# Mutating a minibinder against an AsnC-type HTH protein

The starting design was an 84-residue minibinder set against a helix and strand of an HTH asnC-type domain-containing protein from Hyphomicrobiales.

Target sequence: MARPADARKDQDLLNILIANARTSVADIAKALGVSRATAQGRMARLEKQGTIAGYTAILGKEDHVTAISAIILIELEVRQQGNVIAALRKRAEVVNCYTLSGPFDLLVKINCATSVHLDEVIDWIAEMDGVRRTTSSVLLARKFER

Starting design: GPRYDVQFTAADPAALRRLRAFLRALQEEERRNGDDDAAFPAPPEVEDDRTIVVKDVRRLPRGFISEAFALGVVLATIERRERR

In silico complex, binder last:
């Protein structure tokens, strides 16, 4: 069982990395009031435990050429959720998948390089066994991102 | 194979008119190509000044949904129906 002081330092470390994952071990140690060895050990433990699942690069706007995004609300046939989610998970274009409360069963966000490819993905989802109805909308301008 | 009902919600009545013209032209192109597997057996049905429905669609033509968005559709709904 983690002690309260350990849990707080773990959260402080996580917040530092969320703000800037390239923060040096030395700076993390200073911020936490611990030795470099202790900071490094905490990071390694959080990574090993899966609390830190990994790190990623955020690409610039020039690499934002995958310019066409859409959201798709999906209604499923009875007991088809597992099969449909498994199929969706295999497609790299599907960047988010949520189960919903309400009249729709799933919400997905898709990213595509071209309108032709967007069309192909929408059709593929609509034609999938277990999918009864889809409602799609293209995302226009991203007004902000956090 | 399965059949589809497709509903488009247009941003405004002008977009609806462009969409209706597109759907009619696509249906005529499909018919002229002599394909017994024509995608649109029924004419588009205007439901109101922003809504058009294409019923009993036999297959989703390539570019159909993306062209609708380009013409000013804001929502596209595709419903899978039982076979006929």
């Amino acid at each position: 069982m983690a002690r309260p002081a350990d849990a707080r330092k773990d959260q402080d470390l996580l917040n530092i990395l969320i703000a800037n994952a390239r923060t040096s071990v030395a700076d993390i140690a200073k911020a936490l009031g611990v030795s470099r060895a202790t900071a490094q050990g905490r990071m390694a433990r959080l990574e090993k435990q899966g609390t830190i699942a990994g790190y990623t690069a955020i690409l610039g706007k020039e690499d934002h050429v995958t310019a066409i995004s859409a959201i798709i609300l999906i209604e499923l046939e009875v007991r088809q959720q597992g099969n449909v989610i498994a199929a969706l998970r295999k497609r790299a274009e599907v960047v988010n998948c949520y189960t919903l409360s309400g009249p729709f069963d799933l919400l997905v966000k898709i990213n595509c390089a071209t309108s032709v490819h967007l069309d192909e993905v929408i059709d593929w989802i609509a034609e999938m066994d277990g999918v009864r109805r889809t409602t799609s909308s293209v995302l226009l301008a991203r007004k902000f991102e956090r | 194979g399965p059949r589809y009902d497709v509903q488009f919600t247009a941003a405004d009545p002008a977009a609806l008119r462009r969409l209706r013209a597109f759907l009619r032209a696509l249906q005529e192109e499909e018919r002229r190509n002599g394909d017994d597997d024509a995608a649109f057996p029924a004419p588009p049905e205007v439901e109101d000044d922003r809504t058009i429905v294409v019923k009993d669609v036999r297959r989703l033509p390539r570019g159909f949904i993306s062209e609708a968005f380009a013409l000013g559709v804001v929502l596209a709904t595709i419903e899978r129906r039982e076979r006929r």

The binder's fourth strand, from Val74 to Arg80, ran along target residues 132–137, pairing backbone to backbone. Backbone groups of binder residues 63–66, at the start of its second helix, hydrogen-bonded to target Asp119. Phe69 lay against target residues 136–138, and Tyr4 and Leu60 met target Glu127. Below, any residue numbered above 84 is the target's, and the rest are the binder's unless stated.

All structures and outcomes here are computed predictions, untested by experiment.

## Y4F/R62E/S66L/L75H

When Y4F/R62E/S66L/L75H was modeled, the complex was greatly destabilized, and the binder could not be reliably placed. Ser66 had sat against target Ser115 and Asp119, where leucine may be too bulky, while Glu62 put an acid near that aspartate.

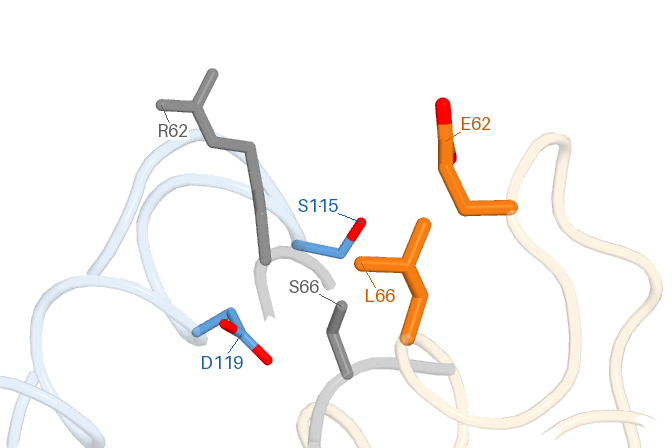
S66L and R62E overlaid on the earlier pose by target Ser115 and Asp119, with old side chains gray, new ones orange and target residues blue. The close-ups each come from a single predicted structure, whose polar contacts are dashed; the discussion ignores those that don't recur across predictions.

## E30Q/F69A/T77R

Predicted affinity fell steeply with E30Q/F69A/T77R, and no dependable pose emerged. Glu30 had made no lasting contact, so the likelier causes were losing the Phe69 ring and replacing Thr77, which had hydrogen-bonded to target Thr135, with a positive charge beside Arg133.

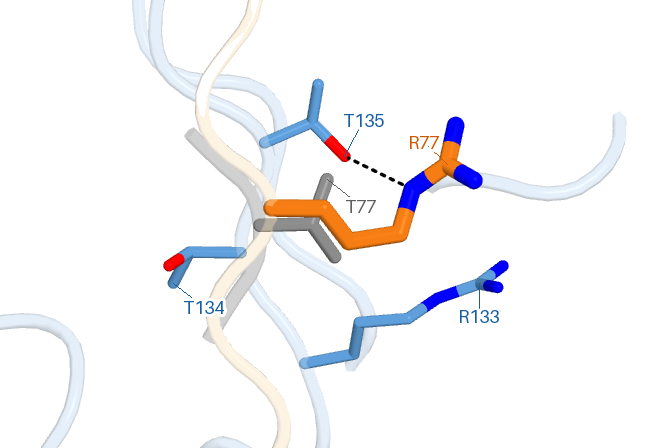
T77R with target Arg133, Thr134 and Thr135.

## V74K/I78V/E79K

For predicted binding, V74K/I78V/E79K was highly detrimental, leaving the docking uncertain. Lys79 reversed the charge that had formed a salt bridge with target Arg133, and Val78 shortened the side chain resting on Ala126. Either could have loosened the strand pairing.

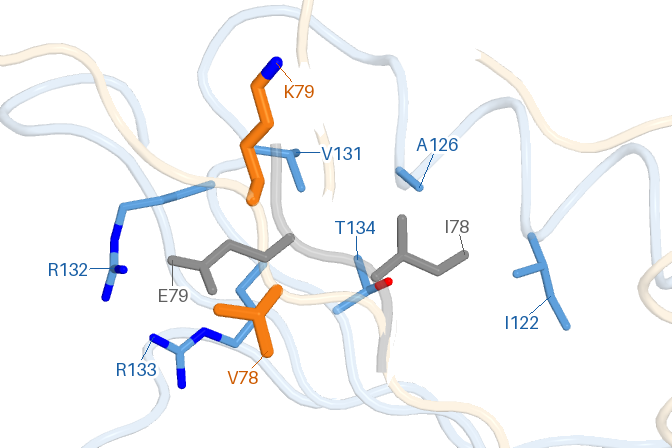
E79K and I78V overlaid near target Ala126, Arg133 and Thr134.

## Y4R/L60A/E79R

Modeling Y4R/L60A/E79R gave a much less stable complex with no settled geometry. The variant replaced both Tyr4 and Leu60, which had covered target Glu127, and again put a base opposite Arg133.

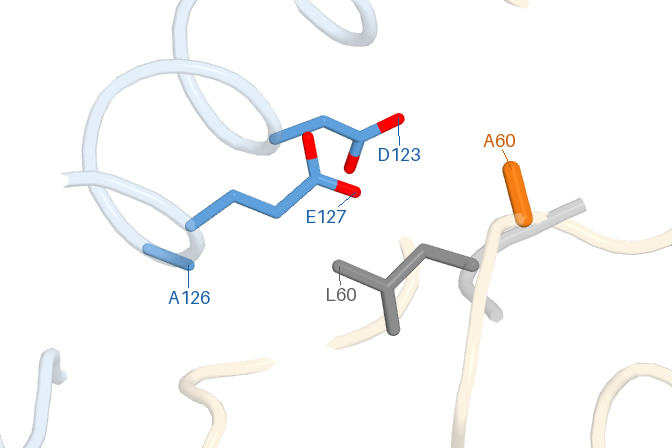
L60A overlaid near target Asp123, Ala126 and Glu127.

## S66R/F69Q/I78D

Computed affinity dropped sharply with S66R/F69Q/I78D, and the binder's position was unresolved. Two hydrophobic contacts became polar, and a long side chain replaced Ser66. Aspartate at 78, facing target Ala126, would probably be costly to shield from water.

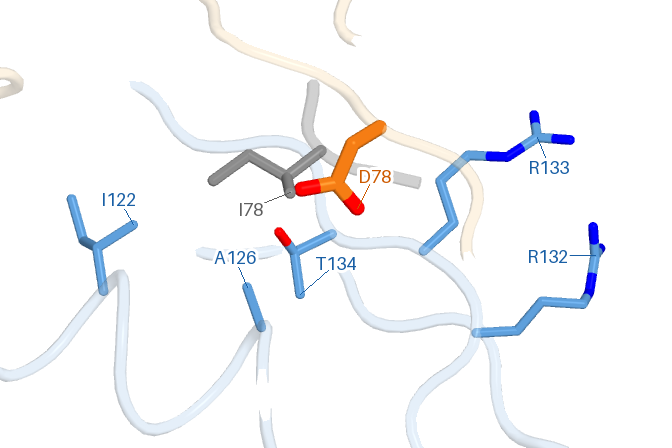
I78D overlaid near target Ile122, Ala126 and Thr134.

## R62K/F64L/I78P/E79D

R62K/F64L/I78P/E79D was predicted to be very harmful to binding and gave no trustworthy pose. Ile78 had paired its backbone with target Thr134. Proline lacks an amide hydrogen and fits poorly within a sheet, making it the leading suspect.

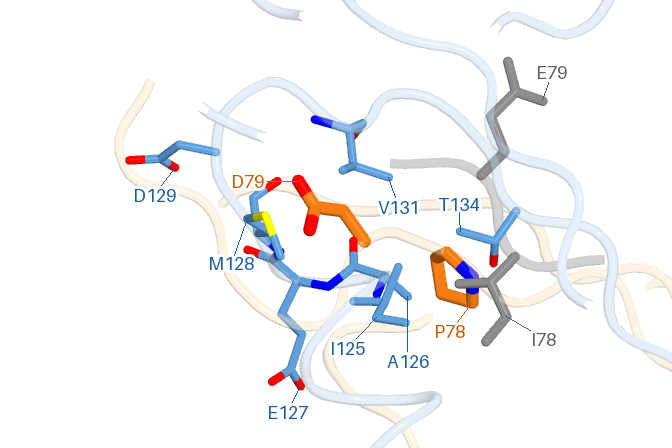
E79D and I78P overlaid near target Ala126, Val131 and Thr134.

## R62F/L75Y/T77N

With R62F/L75Y/T77N, the modeled complex was strongly destabilized. Phe62 found target Val116, Tyr75 stayed peripheral, and Asn77 kept the hydrogen bond to Thr135. However, position 77 no longer leaned on Arg133, and Val74 lost its backbone bond to Ser137. Asparagine favors strands less than threonine does, which may have contributed.

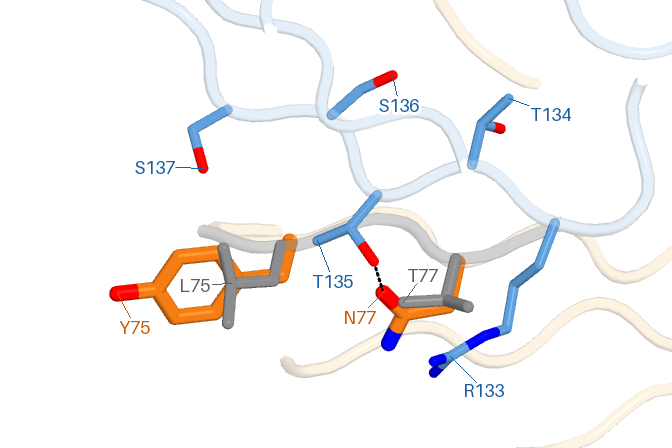
T77N and L75Y along target residues Arg133 to Ser137.

## A11P/S66A/L75A

Predicted affinity for A11P/S66A/L75A was far below that of the working design, with no credible docking. The old contacts explain little: Ala11 lay outside the interface, Leu75 only grazed it, and Ser66 bonded through its backbone. Proline might have disturbed the binder's own fold.

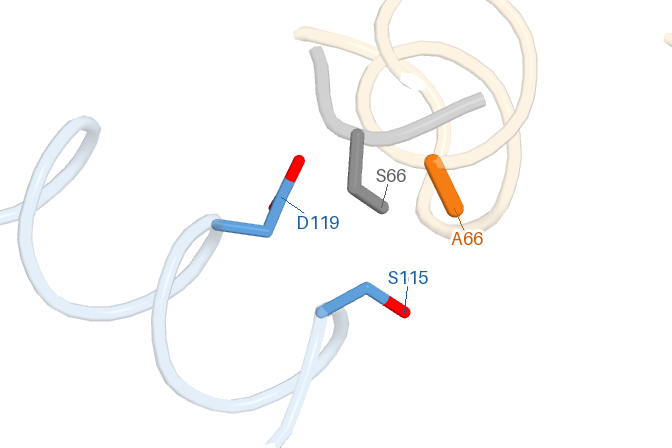
S66A overlaid near target Ser115 and Asp119.

## I65Q/A76I/E79P

For modeled binding, I65Q/A76I/E79P was severely detrimental. Gln65 added a hydrogen bond to the backbone of target Asp119, and Ile76 remained paired with Ser136, but Pro79 gave up the Arg133 salt bridge. The binder shifted, taking Tyr4 and Leu60 away from the target helix, perhaps because proline distorted the strand.

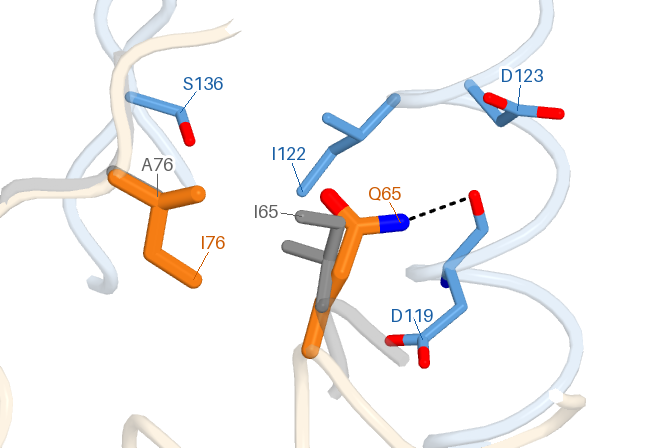
I65Q and A76I with target Asp119, Ile122, Asp123 and Ser136.

## F64L/I65D/S66A

When F64L/I65D/S66A was modeled, the complex was heavily destabilized and no pose could be trusted. Ile65 had rested on target Ile122, close to Asp119 and Asp123. Another carboxylate there would plausibly be repelled.

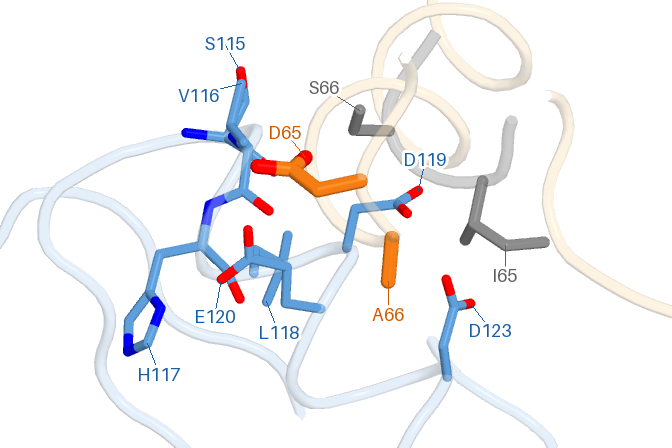
S66A and I65D overlaid near target Ser115, Asp119 and Asp123.

## L60Y/I65W/E79Q

Computed affinity declined with L60Y/I65W/E79Q. Trp65 stayed on target Ile122 and hydrogen-bonded to Asp123, but Tyr60 lost Glu127 and only brushed Asp123. Gln79 touched Arg133 without a salt bridge, and binder Glu82 approached the target's Glu77, a like charge. These costs apparently outweighed the gains.

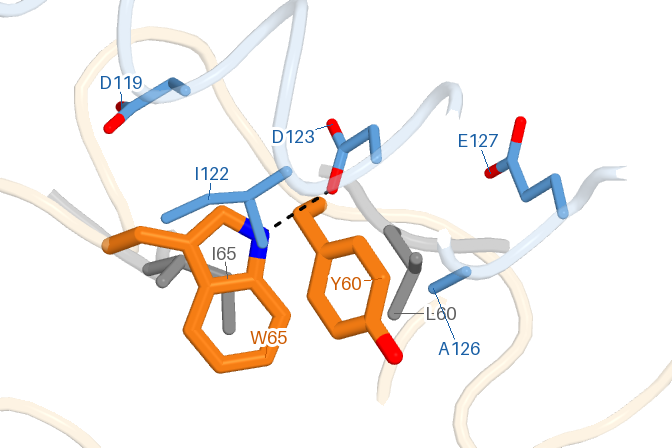
I65W and L60Y with target Asp119, Ile122, Asp123 and Glu127.

## L60F/L75I/T77S

For predicted binding, L60F/L75I/T77S was about neutral, and the starting sequence remained the working design. Phe60 covered target Asp123 and Glu127 as leucine had, and Ile75 stayed marginal. Ser77 lost contact with Arg133 but kept the hydrogen bond to Thr135, so these conservative mutations preserved most of the interface.

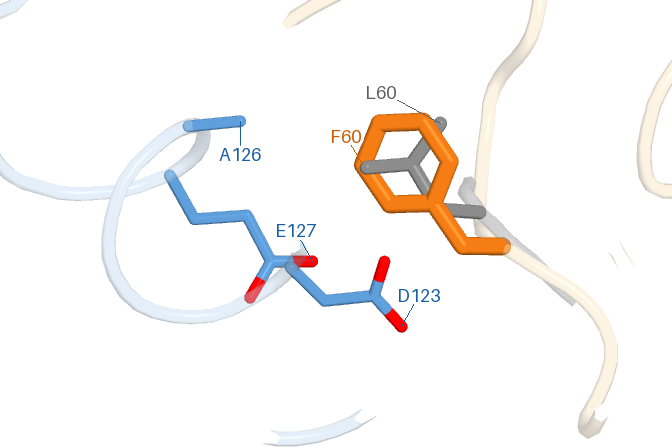
L60F with target Asp123, Ala126 and Glu127.

## F64L/I65N/S66A/L75A

Modeling F64L/I65N/S66A/L75A stabilized the complex, and this variant became the working design. Asn65 kept isoleucine's backbone bond and its contact with target Ile122, while adding side-chain hydrogen bonds to Asp119 and Asp123. The other three positions kept their contacts.

The variant differed from F64L/I65D/S66A only by L75A and by an amide in place of an acid at 65. Asparagine can donate hydrogen bonds to carboxylates, making it the likely source of the gain, though it was never tested alone.

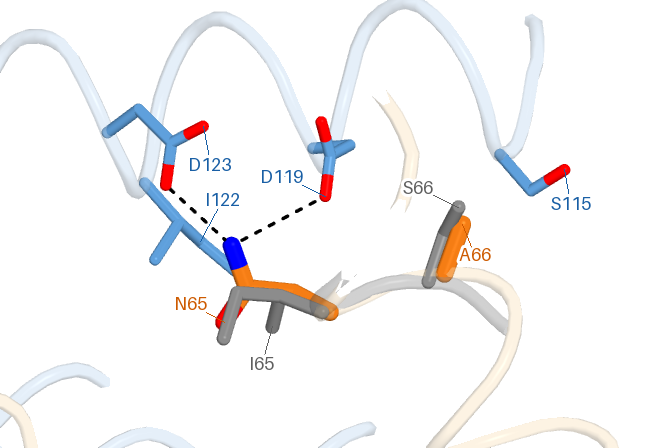
I65N and S66A with target Ser115, Asp119, Ile122 and Asp123.

## L60Q/V74A/I78A

Against the new working design, predicted affinity plunged with L60Q/V74A/I78A, and the binder found no definite placement. Leu60 and Ile78 had covered neighboring parts of the target helix, around Ala126 and Glu127. Removing so much hydrophobic surface, along with two strand-favoring residues, probably undermined the fit.

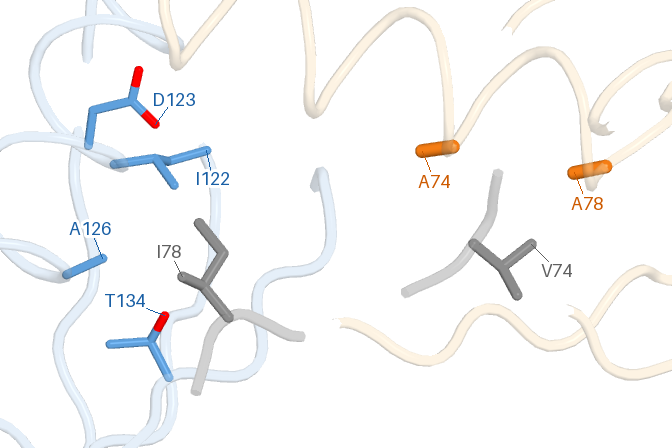
I78A and V74A overlaid near target Ile122, Ala126 and Thr134.

## P2I/A76L/R83V

For computed binding, P2I/A76L/R83V was beneficial, and all three mutations were carried forward. Leu76 kept alanine's backbone pairing with target Ser136, while positions 2 and 83 still made no persistent contact. Arg80 moved its packing from Arg132 to Glu127. The contacts hardly explain the gain, though all three mutations lay in strands and may have firmed the binder's sheet.

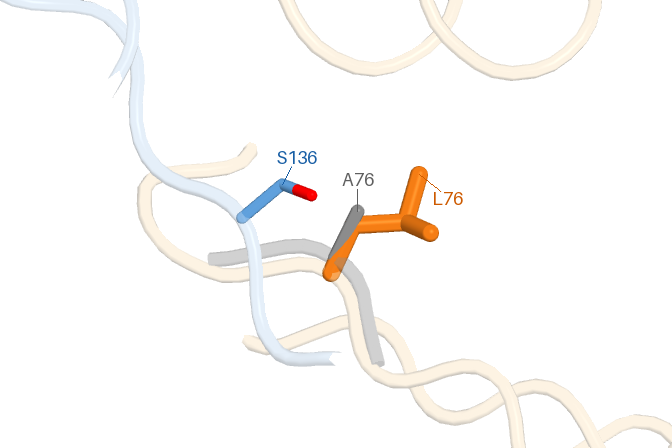
A76L with target Ser136.

## N65L/F69K/E79K/E82P

When N65L/F69K/E79K/E82P was modeled, the complex was drastically destabilized and its arrangement was uncertain. Leu65 could not make asparagine's side-chain bonds to the target aspartates. Lys69 brought charge to the patch by Val138, and Lys79 would have faced Arg133, so several causes were plausible.

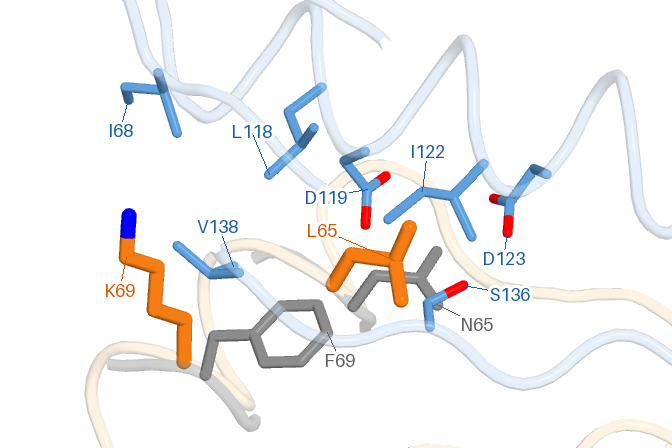
N65L and F69K overlaid near target Asp119, Ile122, Asp123 and Val138.

## F69A/T77R/E82R

Predicted affinity fell a long way with F69A/T77R/E82R. Ala69 still reached target Val138 but lost Ser136 and Ser137. Arg77 gave up the Thr135 hydrogen bond and pressed its positive charge close to Arg133, while Arg82 only skimmed Asp129. Lost packing and repulsion probably both mattered.

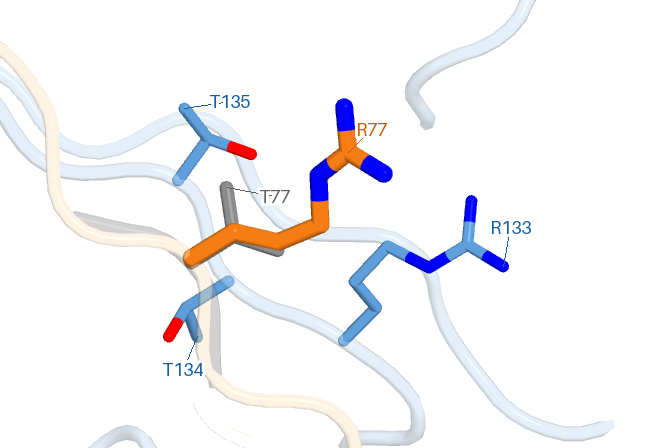
T77R beside target Arg133, Thr134 and Thr135.

## L60K/N65K/F69M/L76F

For modeled binding, L60K/N65K/F69M/L76F was detrimental. Lys60 formed a salt bridge with target Glu127, and Lys65 with Asp119 and Asp123. Phe76 leaned on Ser136, while Met69 left Ser136 and Ser137 for Ser115 and Leu118, keeping Val138. Val74 switched its backbone bond from Ser137 to Val138, and Gly63 lost its bond to Asp119. The new charge pairs apparently did not repay this rearrangement.

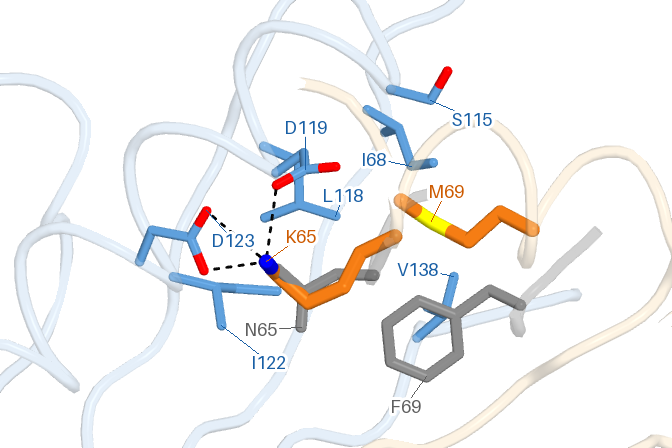
N65K and F69M with target Leu118, Asp119, Asp123 and Val138.

## Y4R/I78N/R80N

Modeling Y4R/I78N/R80N left the complex far less stable, without a convincing pose. Arg80 had bonded to the backbone of target Glu127 and formed a salt bridge with Asp129, a reach asparagine probably cannot match. The variant also made position 78 polar and removed the Tyr4 ring from Glu127.

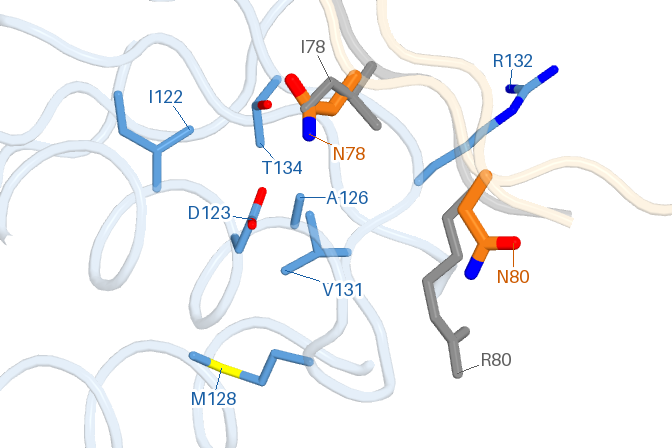
I78N and R80N overlaid near target Ala126, Arg132 and Thr134.

## The resulting design

The best design carried P2I/F64L/I65N/S66A/L75A/A76L/R83V. It was predicted to bind better than the start, with a confidently modeled interface.

Final sequence: GIRYDVQFTAADPAALRRLRAFLRALQEEERRNGDDDAAFPAPPEVEDDRTIVVKDVRRLPRGLNAEAFALGVVALTIERREVR

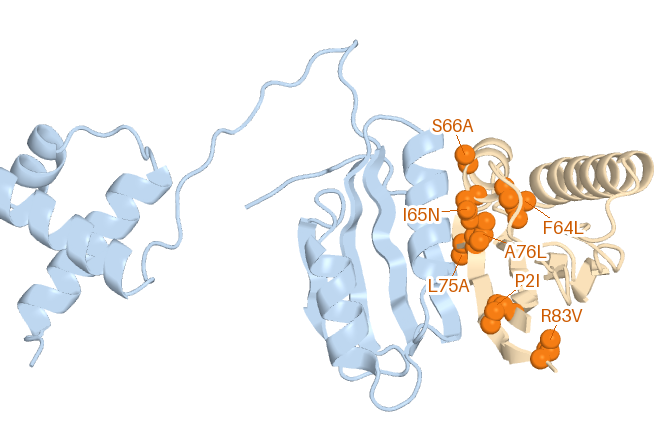
The final complex, with the target pale blue, the binder pale orange and the side chains changed from the start as orange spheres.

## What this target wants

Every variant combined mutations, so preferences at single positions are inferences. The predictions favor an unbroken binder strand at 74–80, paired with target residues 132–137. Along it they favor leucine at 76, threonine or serine at 77 for Thr135, isoleucine at 78 against Ala126, glutamate at 79 beside Arg133, and arginine at 80 reaching Asp129. Glu79 ended up touching Arg133 without its original salt bridge, so that bond itself appears dispensable.

On the target helix, they favor the backbone of binder residues 63–66 bonded to Asp119, a small side chain at 66, and asparagine at 65 bridging Asp119 and Asp123. Variants with glutamine, tryptophan or lysine at 65 also made polar contacts but fared worse. Packing comes from Phe69 near Val138, and from Tyr4 and leucine or phenylalanine at 60 over Glu127.

The predictions argue against proline at 78 or 79, smaller or polar residues at 69 and 78, an acid at 65, and positive charges at 77 or 79 beside target Arg133.